# A nanobody against an AgmX/PglI C-terminal domain

The surface we are looking at belongs to a bacterial AgmX/PglI C-terminal domain-containing protein. Our nanobody covered an exposed helix face, a patch of another helix, and a neighbouring strand running into a loop. Every structure and outcome you will see was computed, and none was checked by experiment.

Here is the target: MNKLLLVVAFATSACAGGPKRDIRGEIGVKLASAQTPIQACFQNSLYTNRKLRGMYVMQMAVNADTGEFGEINLRRDEPQDPVLRFCVISVLAKLKLDKPPGKRVELESVPIKFDWSNP

And the starting nanobody: EVQLVESGGGQVETGGSLRLSCQASGSSFSLYDIAWFRQRPGKEREFVATILPGRGYTTYGSSVKGRFTISRDNAKSTVYLQMNSLKPEDTAVYYCYALVDADRSWGQGTQVTVSS

Modelled complex:
């Protein structure tokens, strides 16, 4: 969604010079890289709990000095499966930007939807 | 593949402390995501605490935050749960859980009973 606003930086004038760092875009790439291992969390939990449903809404922050993802909490936990929750937190807590952002970046609402239709 | 053995459970008075241990068998212990879960009487199993490998990221369930501390000793292939300021509602069977890639293991559990 807001990633397209950052693509507007390509559409600005040639006088803007070289591209500036798109920290929120970099965060999005790292979150996207987590999609496959998070889906694996769901598939493993679904194997033992066939009634898993819903989504997570995660809250987290990226550390200013290290780029590490942390401060991970759930604003919404529809599946209510504590092992799935642990697995998802474990994946997210291992994410790290390649280069520190320089200031703490707060992610207030990160939805995680599980792909039910493709077990 | 990994086997987990919990110990340190027992009976303790309200306000007391216990230290649980989860010892893992296997040469890859330093790579395992380790968590404690518990099951209180008549309740579903719930998350207590986790410690991840590497930088040692930890997080706690809201009901135990500030009272429980998780730590790990890779040389002994052991994760500890220090439980302070125990309350009767902490009475449960405590389970250690290990996760690396697709390898998942539960311990058999250790009983903690907190008396009034």
């Amino acid at each position: 969604m807001n990633k397209l606003l950052l693509v507007v930086a390509f559409a600005t004038s040639a006088c803007a010079g070289g591209p500036k760092r798109d920290i929120r875009g970099e965060i999005g790439v790292k979150l996207a890289s987590a999609q496959t291992p998070i889906q694996a969390c769901f598939q493993n939990s679904l194997y033992t709990n066939r009634k898993l449903r819903g989504m997570y809404v995660m809250q987290m922050a990226v550390n200013a000095d290290t780029g590490e993802f942390g401060e991970i909490n759930l604003r919404r936990d529809e599946p209510q499966d504590p092992v799935l929750r642990f697995c998802v937190i474990s994946v997210l807590a291992k994410l790290k930007l390649d280069k520190p952002p320089g200031k703490r970046v707060e992610l207030e609402s990160v939805p995680i939807k599980f792909d039910w239709s493709n077990p | 593949e990994v086997q987990l053995v919990e110990s340190g459970g027992g009976q303790v008075e309200t306000g007391g402390s216990l230290r649980l241990s989860c010892q893992a068998s296997g040469s890859s212990f330093s790579l395992y995501d380790i968590a404690w879960f518990r099951q209180r009487p008549g309740k579903e199993r719930e998350f207590v605490a986790t410690i991840l490998p590497g930088r040692g990221y930890t997080t706690y369930g809201s009901s135990v935050k500030g009272r429980f501390t998780i730590s790990r000793d890779n040389a002994k292939s052991t994760v500890y749960l220090q439980m302070n300021s125990l309350k009767p509602e902490d009475t449960a069977v405590y389970y250690c859980y290990a996760l690396v890639d697709a390898d998942r293991s539960w311990g058999q559990g250790t009983q903690v009973t907190v008396s009034s």

Residues are numbered sequentially along each chain, without an antibody scheme. All changes were in the binder, and each mutant was built on, and compared with, the best design so far.

## 1. D33->P

We begin in CDR1, where D33 lay against the target's F86 and formed a salt bridge with its K94. Predicted affinity after D33->P was sharply reduced, and the change was dropped. No reliable complex emerged, so I have no new contacts to describe. Proline removes the charge and a backbone hydrogen-bond donor, and either loss could have mattered.

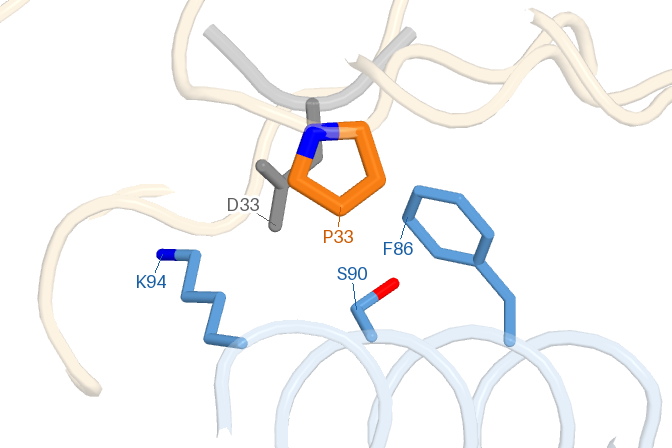
D33->P near target F86, S90 and K94, with the old side chain gray, the new one orange and the target's residues blue. Each close-up shows one of several predicted models, with close polar atoms joined by dashes; only those that persist from model to model count as bonds in the text.

## 2. D33->Q

Now take the same aspartate, beside target F86 and K94, and make it glutamine. In the D33->Q variant, modelled recognition was far poorer than in the starting design, which stayed. Again the binder found no dependable placement. Glutamine is polar but longer and neutral, so polarity alone was apparently not enough here.

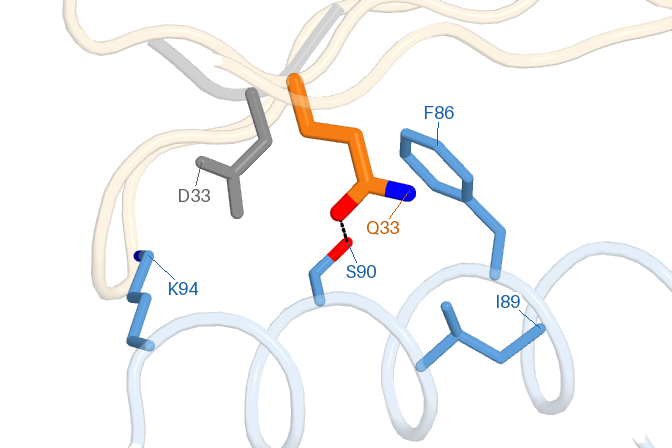
D33->Q with target F86, I89, S90 and K94.

## 3. T50->I/R104->Q

T50 in CDR2 touched target F86, while R104 in CDR3 rested against target N44. The bottom line on T50->I/R104->Q was poorer predicted binding, so neither was kept. I50 still met F86, Q104 only grazed target V83, and the binder's L52 picked up target A93. Isoleucine may have crowded the phenyl ring, but we cannot separate that from the loss of the arginine.

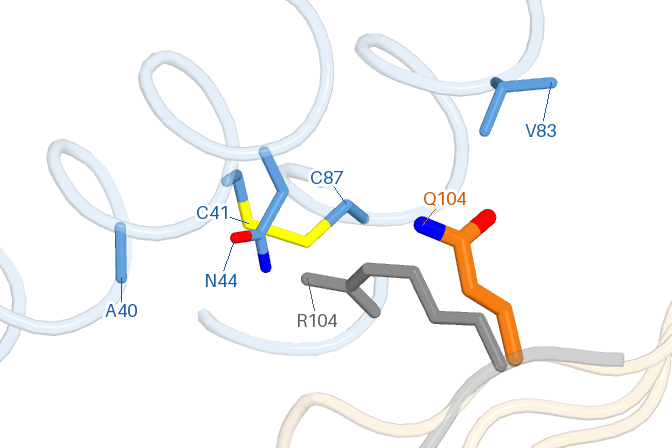
R104->Q with target A40, C41, N44, V83 and C87.

## 4. T50->A

Next, T50, that neighbour of target F86, was changed on its own. Computed affinity after T50->A improved, making this the best design so far. A50 kept the contact with F86. Presumably a lone methyl group gave the ring more room and avoided burying a hydroxyl against it.

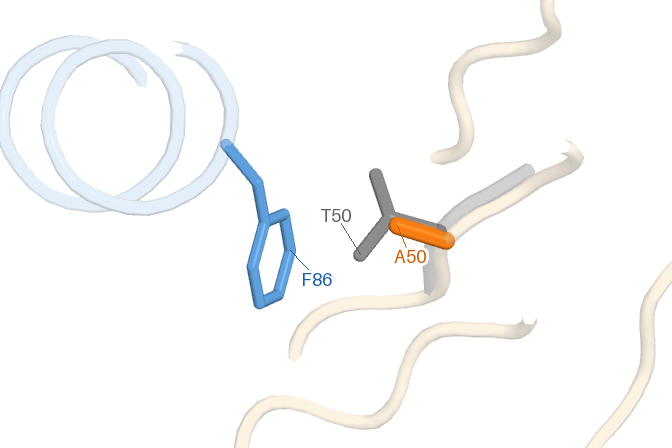
T50->A beside target F86.

## 5. R55->K/R104->K

R55 in CDR2 lay along target E68, made a salt bridge with it, and hydrogen-bonded to the target backbone at F69 and A93. R104 was by now hydrogen-bonded to target N44. In the R55->K/R104->K variant, predicted recognition was poorer than in the best design so far, and both arginines stayed.

K55 held on to E68 but lost the backbone bonds, and K104 merely brushed N44. Lysine preserves the charge without arginine's broad array of hydrogen-bond donors, which plausibly explains the result, though we cannot divide the cost between the sites.

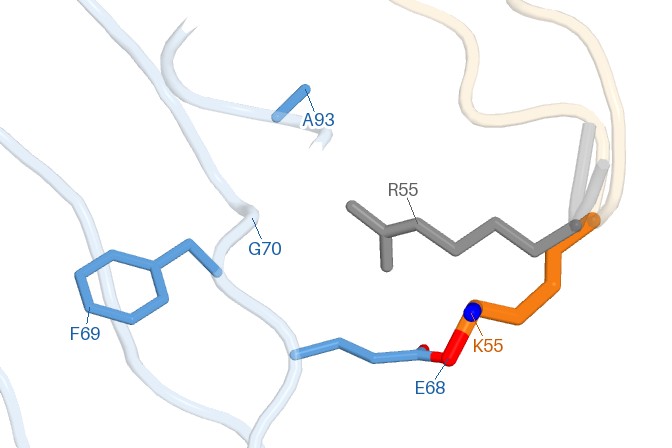
R55->K with target E68, F69, G70 and A93.

## 6. D33->G/Y57->E

D33 still met target F86 and K94. Y57, in CDR2, covered target G70 and A93 and hydrogen-bonded to the backbone of target I72. D33->G/Y57->E came down to poorer modelled binding and was set aside.

G33 hardly reached F86, while E57 kept G70 and bonded to the backbone of target E71. The binder's L52 moved off target S90 towards F86, I89 and A93, and framework F37 and F47 both lost F86. That suggests the whole interface shifted. Notice, though, that a complex could still be modelled without the salt bridge to K94.

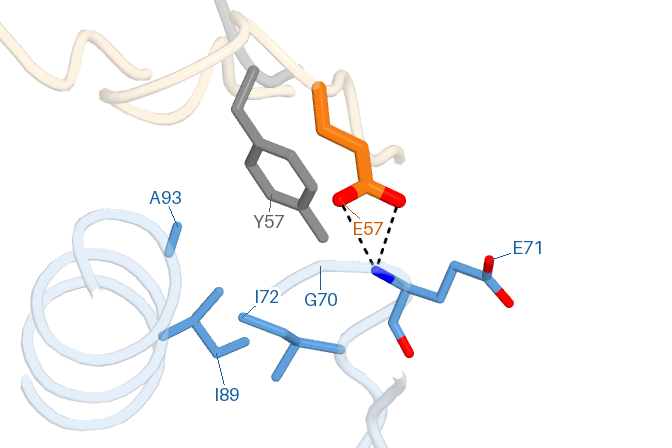
Y57->E with target G70, E71, I72, I89 and A93.

## 7. I34->V/R104->Q

I34 in CDR1 had only a glancing contact with target F86, and R104 had its hydrogen bond to target N44. Expected affinity after I34->V/R104->Q was reduced, and we move on without them. V34 remained marginal to F86, and Q104 had no lasting contact. Losing N44 is one candidate explanation; another is that valine altered the support beneath CDR1.

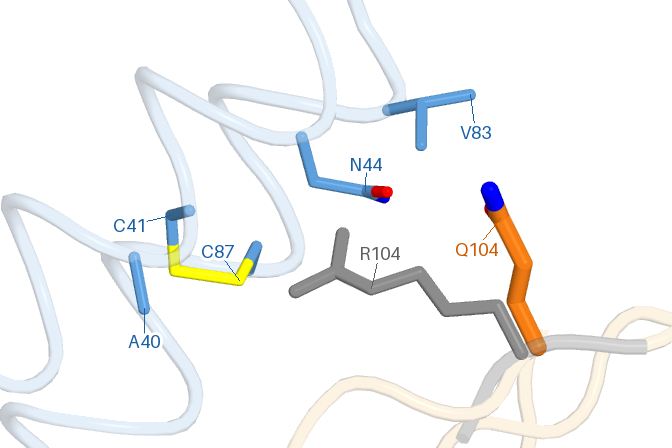
R104->Q with target A40, C41, N44, V83 and C87.

## 8. D33->G/Y97->K

Here D33, the partner of target F86 and K94, changed together with Y97, a CDR3 residue against target V83 and F86. In the D33->G/Y97->K variant, computed recognition was far poorer than in the best design so far, so it was discarded. No trustworthy arrangement was found. Since G33 had allowed a complex before, I suspect the lysine's charge beside a hydrophobic patch, but the partner changes differed and that remains an inference.

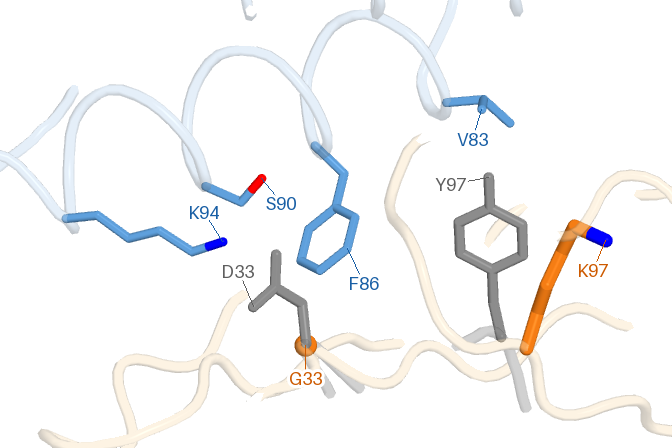
D33->G/Y97->K with target V83, F86, S90 and K94.

## 9. A50->Y

Back to A50, whose methyl group touched target F86. The verdict on A50->Y was much poorer predicted binding, and alanine stayed. Y50 reached both F86 and S90 on the target, but the binder's F47 lost F86 and its L52 traded S90 for A93. The tyrosine probably took up space that its neighbours needed. A side chain can touch more of the target and still spoil the fit.

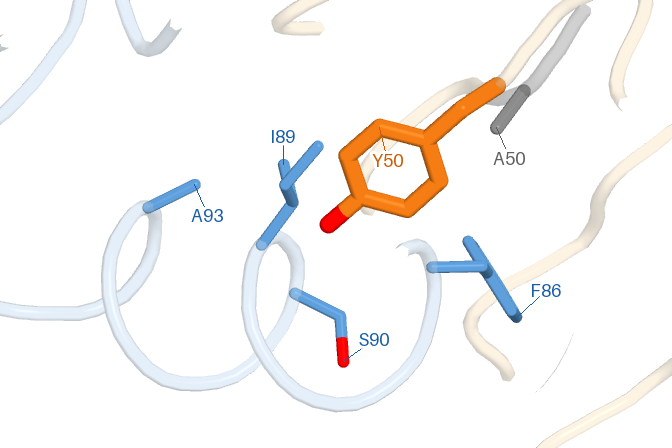
A50->Y with target F86, I89, S90 and A93.

## 10. P53->I/Y57->R

In CDR2, P53 touched target K94 in this comparison, and Y57 met target G70, A93 and the backbone of I72. Modelled affinity after P53->I/Y57->R was greatly reduced, so both were rejected.

I53 kept K94, while R57 bonded to the target backbone at F69 and A93. The binder's R55 lost its own bond to F69, and L52 gave up K94 and gained F86. It looks as though the two arginines competed for one site while the tyrosine's place went unfilled, although isoleucine may also have disturbed the loop.

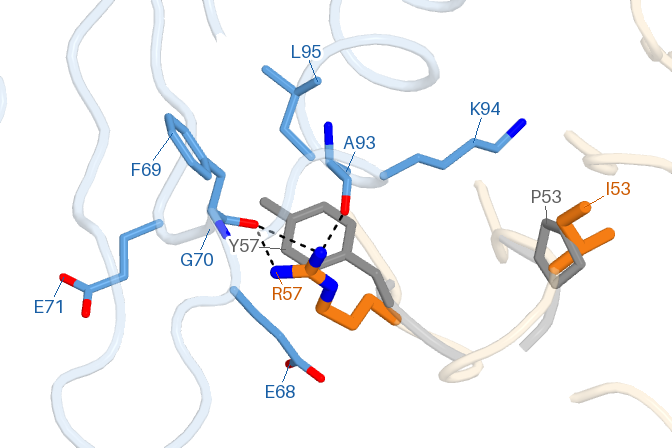
P53->I/Y57->R with target E68, F69, G70, E71, A93, K94 and L95.

## 11. A35->G/L99->F

A35 in CDR1 touched target F86, and L99 in CDR3 touched target F86 and C87. In the A35->G/L99->F variant, predicted recognition was about equal to that of the best design so far, and the pair was not adopted. G35 largely withdrew from F86, F99 kept the leucine's partners, and D33 gained a hydrogen bond to target S90. Either both changes were tolerated or their effects cancelled.

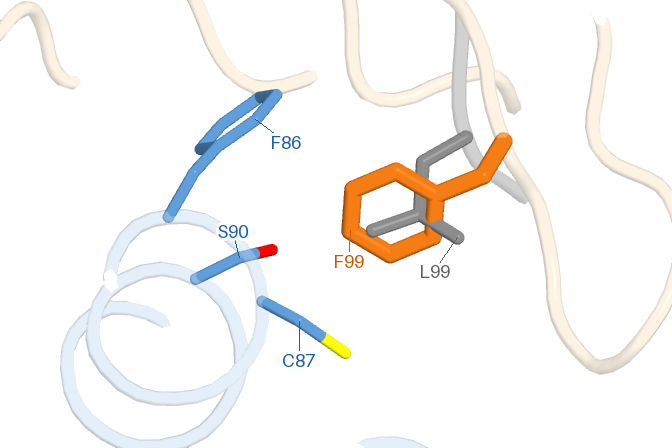
L99->F with target F86, C87 and S90.

## 12. S30->Y/V100->R

Neither S30 in CDR1 nor V100 in CDR3 made a persistent contact with the target. The bottom line on S30->Y/V100->R was improved computed binding, and this became the best design so far. The new residues made no persistent contact either, so the contacts do not explain the gain. An effect on loop shape or overall charge is only a guess.

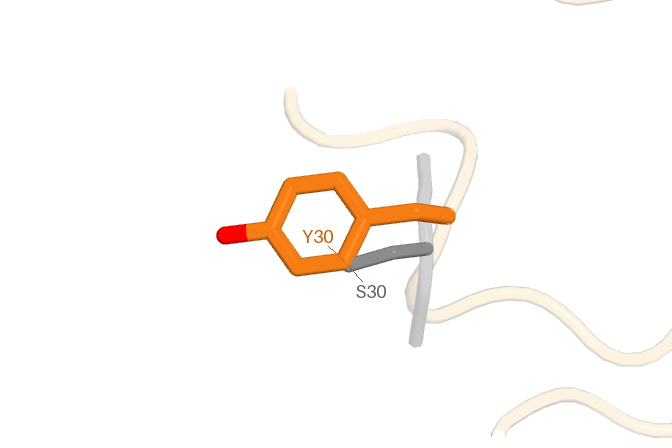
S30->Y, with no target residue close enough to be drawn.

## 13. D33->Y/Y57->W

At this point D33 touched target F86, hydrogen-bonded to S90 and paired with K94. Y57 lay over target G70, I72 and A93, keeping its backbone bond. Predicted affinity after D33->Y/Y57->W fell steeply, and the pair was dropped. No credible complex came out. Extra bulk at both sites, with the loss of a charge and of the tyrosine's hydroxyl at 57, may have been too much to accommodate.

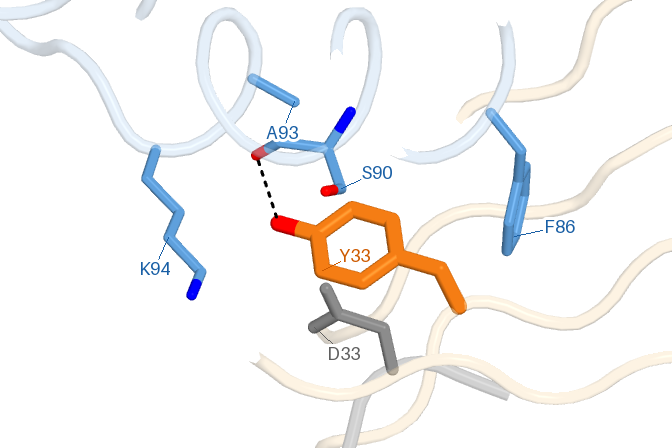
D33->Y with target F86, S90, A93 and K94.

## 14. L52->V/P53->S

L52 in CDR2 leaned on target S90 and K94, while P53 now had no consistent contact. In the L52->V/P53->S variant, modelled recognition improved over the best design so far, and both changes were carried forward.

V52 touched target A93 as well as S90 and K94, and S53 skimmed K94. The binder's D33 settled against S90, although R104 lost its hydrogen bond to target N44. A shorter side chain and a more flexible backbone may together have let CDR2 sit closer to the helix.

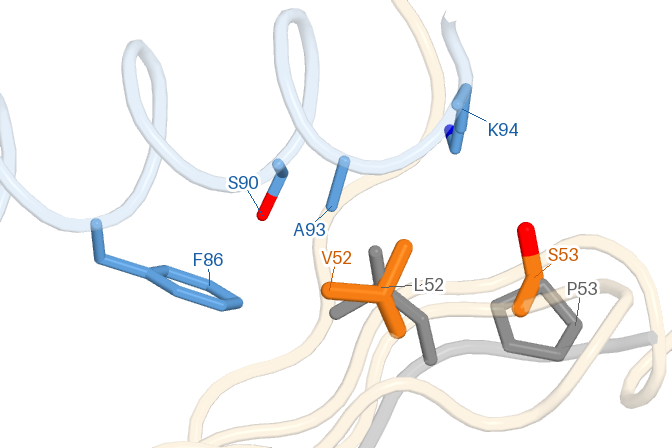
L52->V/P53->S with target F86, S90, A93 and K94.

## 15. Y97->V

We return to Y97, against target V83 and F86. Y97->V left expected binding essentially unaffected, and tyrosine was retained. V97 kept only F86, but the binder's A102 reached target A40, and R104 touched V83 and hydrogen-bonded to target S45. CDR3 seems to have compensated, so an aromatic ring was apparently optional here.

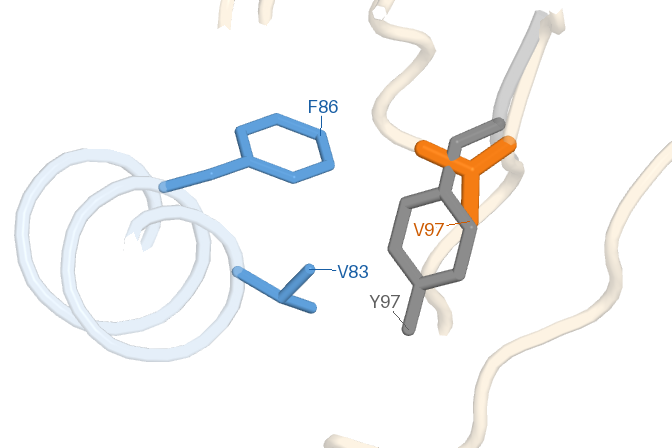
Y97->V with target V83 and F86.

## 16. A50->T/V52->L

These changes restored two starting residues, replacing A50, against target F86, and V52, against target S90, A93 and K94. Computed affinity after A50->T/V52->L was reduced, and the smaller residues stayed. T50 still met F86, but L52 kept only S90, and D33 no longer rested on that serine. This fits a preference for compact side chains, though only position 50 was tested alone.

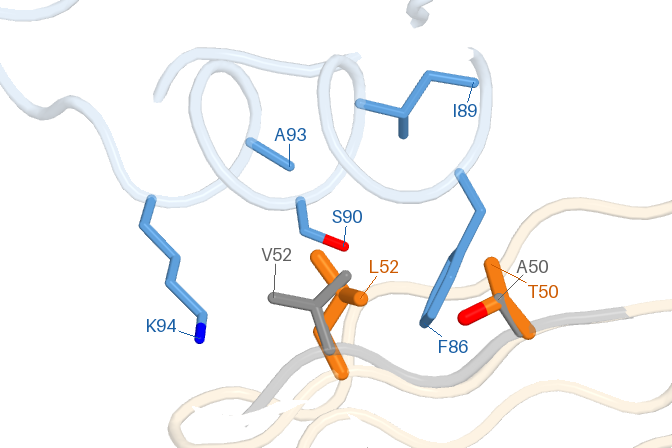
A50->T/V52->L with target F86, I89, S90, A93 and K94.

## 17. R104->T

R104 still lay against target N44, without its earlier hydrogen bond. In the R104->T variant, predicted recognition roughly matched that of the best design so far, which was kept. T104 made only a faint contact with N44. So arginine was dispensable in this background, which cautions us against blaming position 104 for the earlier paired losses.

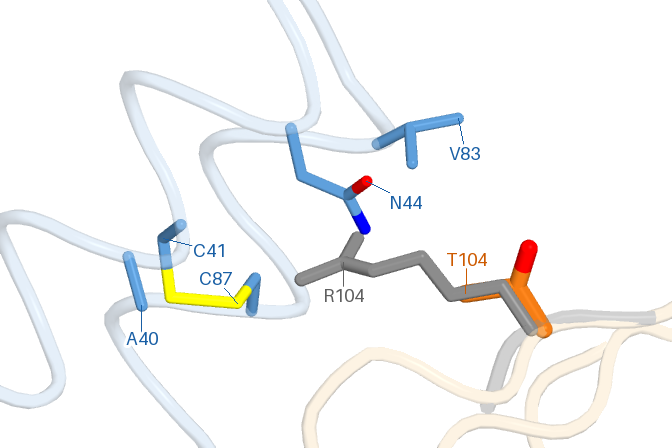
R104->T with target A40, C41, N44, V83 and C87.

## What the target asks of a binder

The best design overall was mutant 14, carrying S30->Y/T50->A/L52->V/P53->S/V100->R. It was predicted to bind far better than the start, with a confidently modelled interface.

Here is its sequence: EVQLVESGGGQVETGGSLRLSCQASGSSFYLYDIAWFRQRPGKEREFVAAIVSGRGYTTYGSSVKGRFTISRDNAKSTVYLQMNSLKPEDTAVYYCYALRDADRSWGQGTQVTVSS

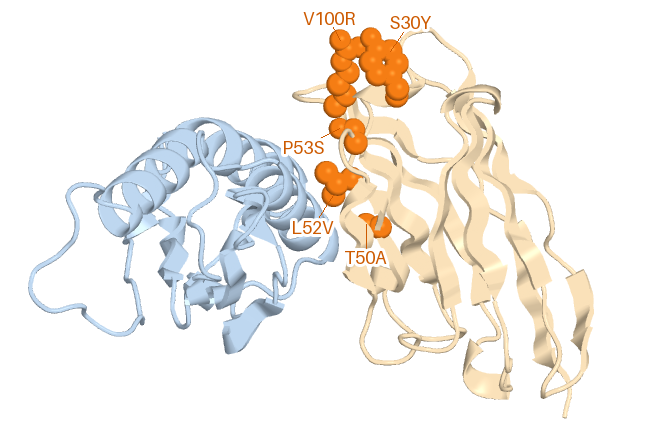
The whole final complex, with the target pale blue, the binder pale orange and the side chains that differ from the start as orange spheres.

So what did the predictions favor? At the centre, they favored a largely hydrophobic cradle for target F86, built from the binder's A35, F37, F47, A50, Y97 and L99, with F37 and W106 also covering target V83. Position 50 did best small. Position 97 accepted valine, and 99 accepted phenylalanine alongside G35.

Around that cradle, they favored aspartate at 33, facing target K94, and a compact valine at 52, with S53, against the helix. They favored R55 for target E68 and the nearby backbone, and Y57 for the stretch from target G70 to I72, although both were only changed in pairs. Position 104 looked more forgiving, and Y30 and R100 helped together for reasons the contacts did not reveal.

As for what to avoid, the predictions argued against bulk at 50 and against replacing the aspartate at 33. More tentatively, they argued against a charge at 57 or 97, and against lysine as a stand-in for the arginine at 55.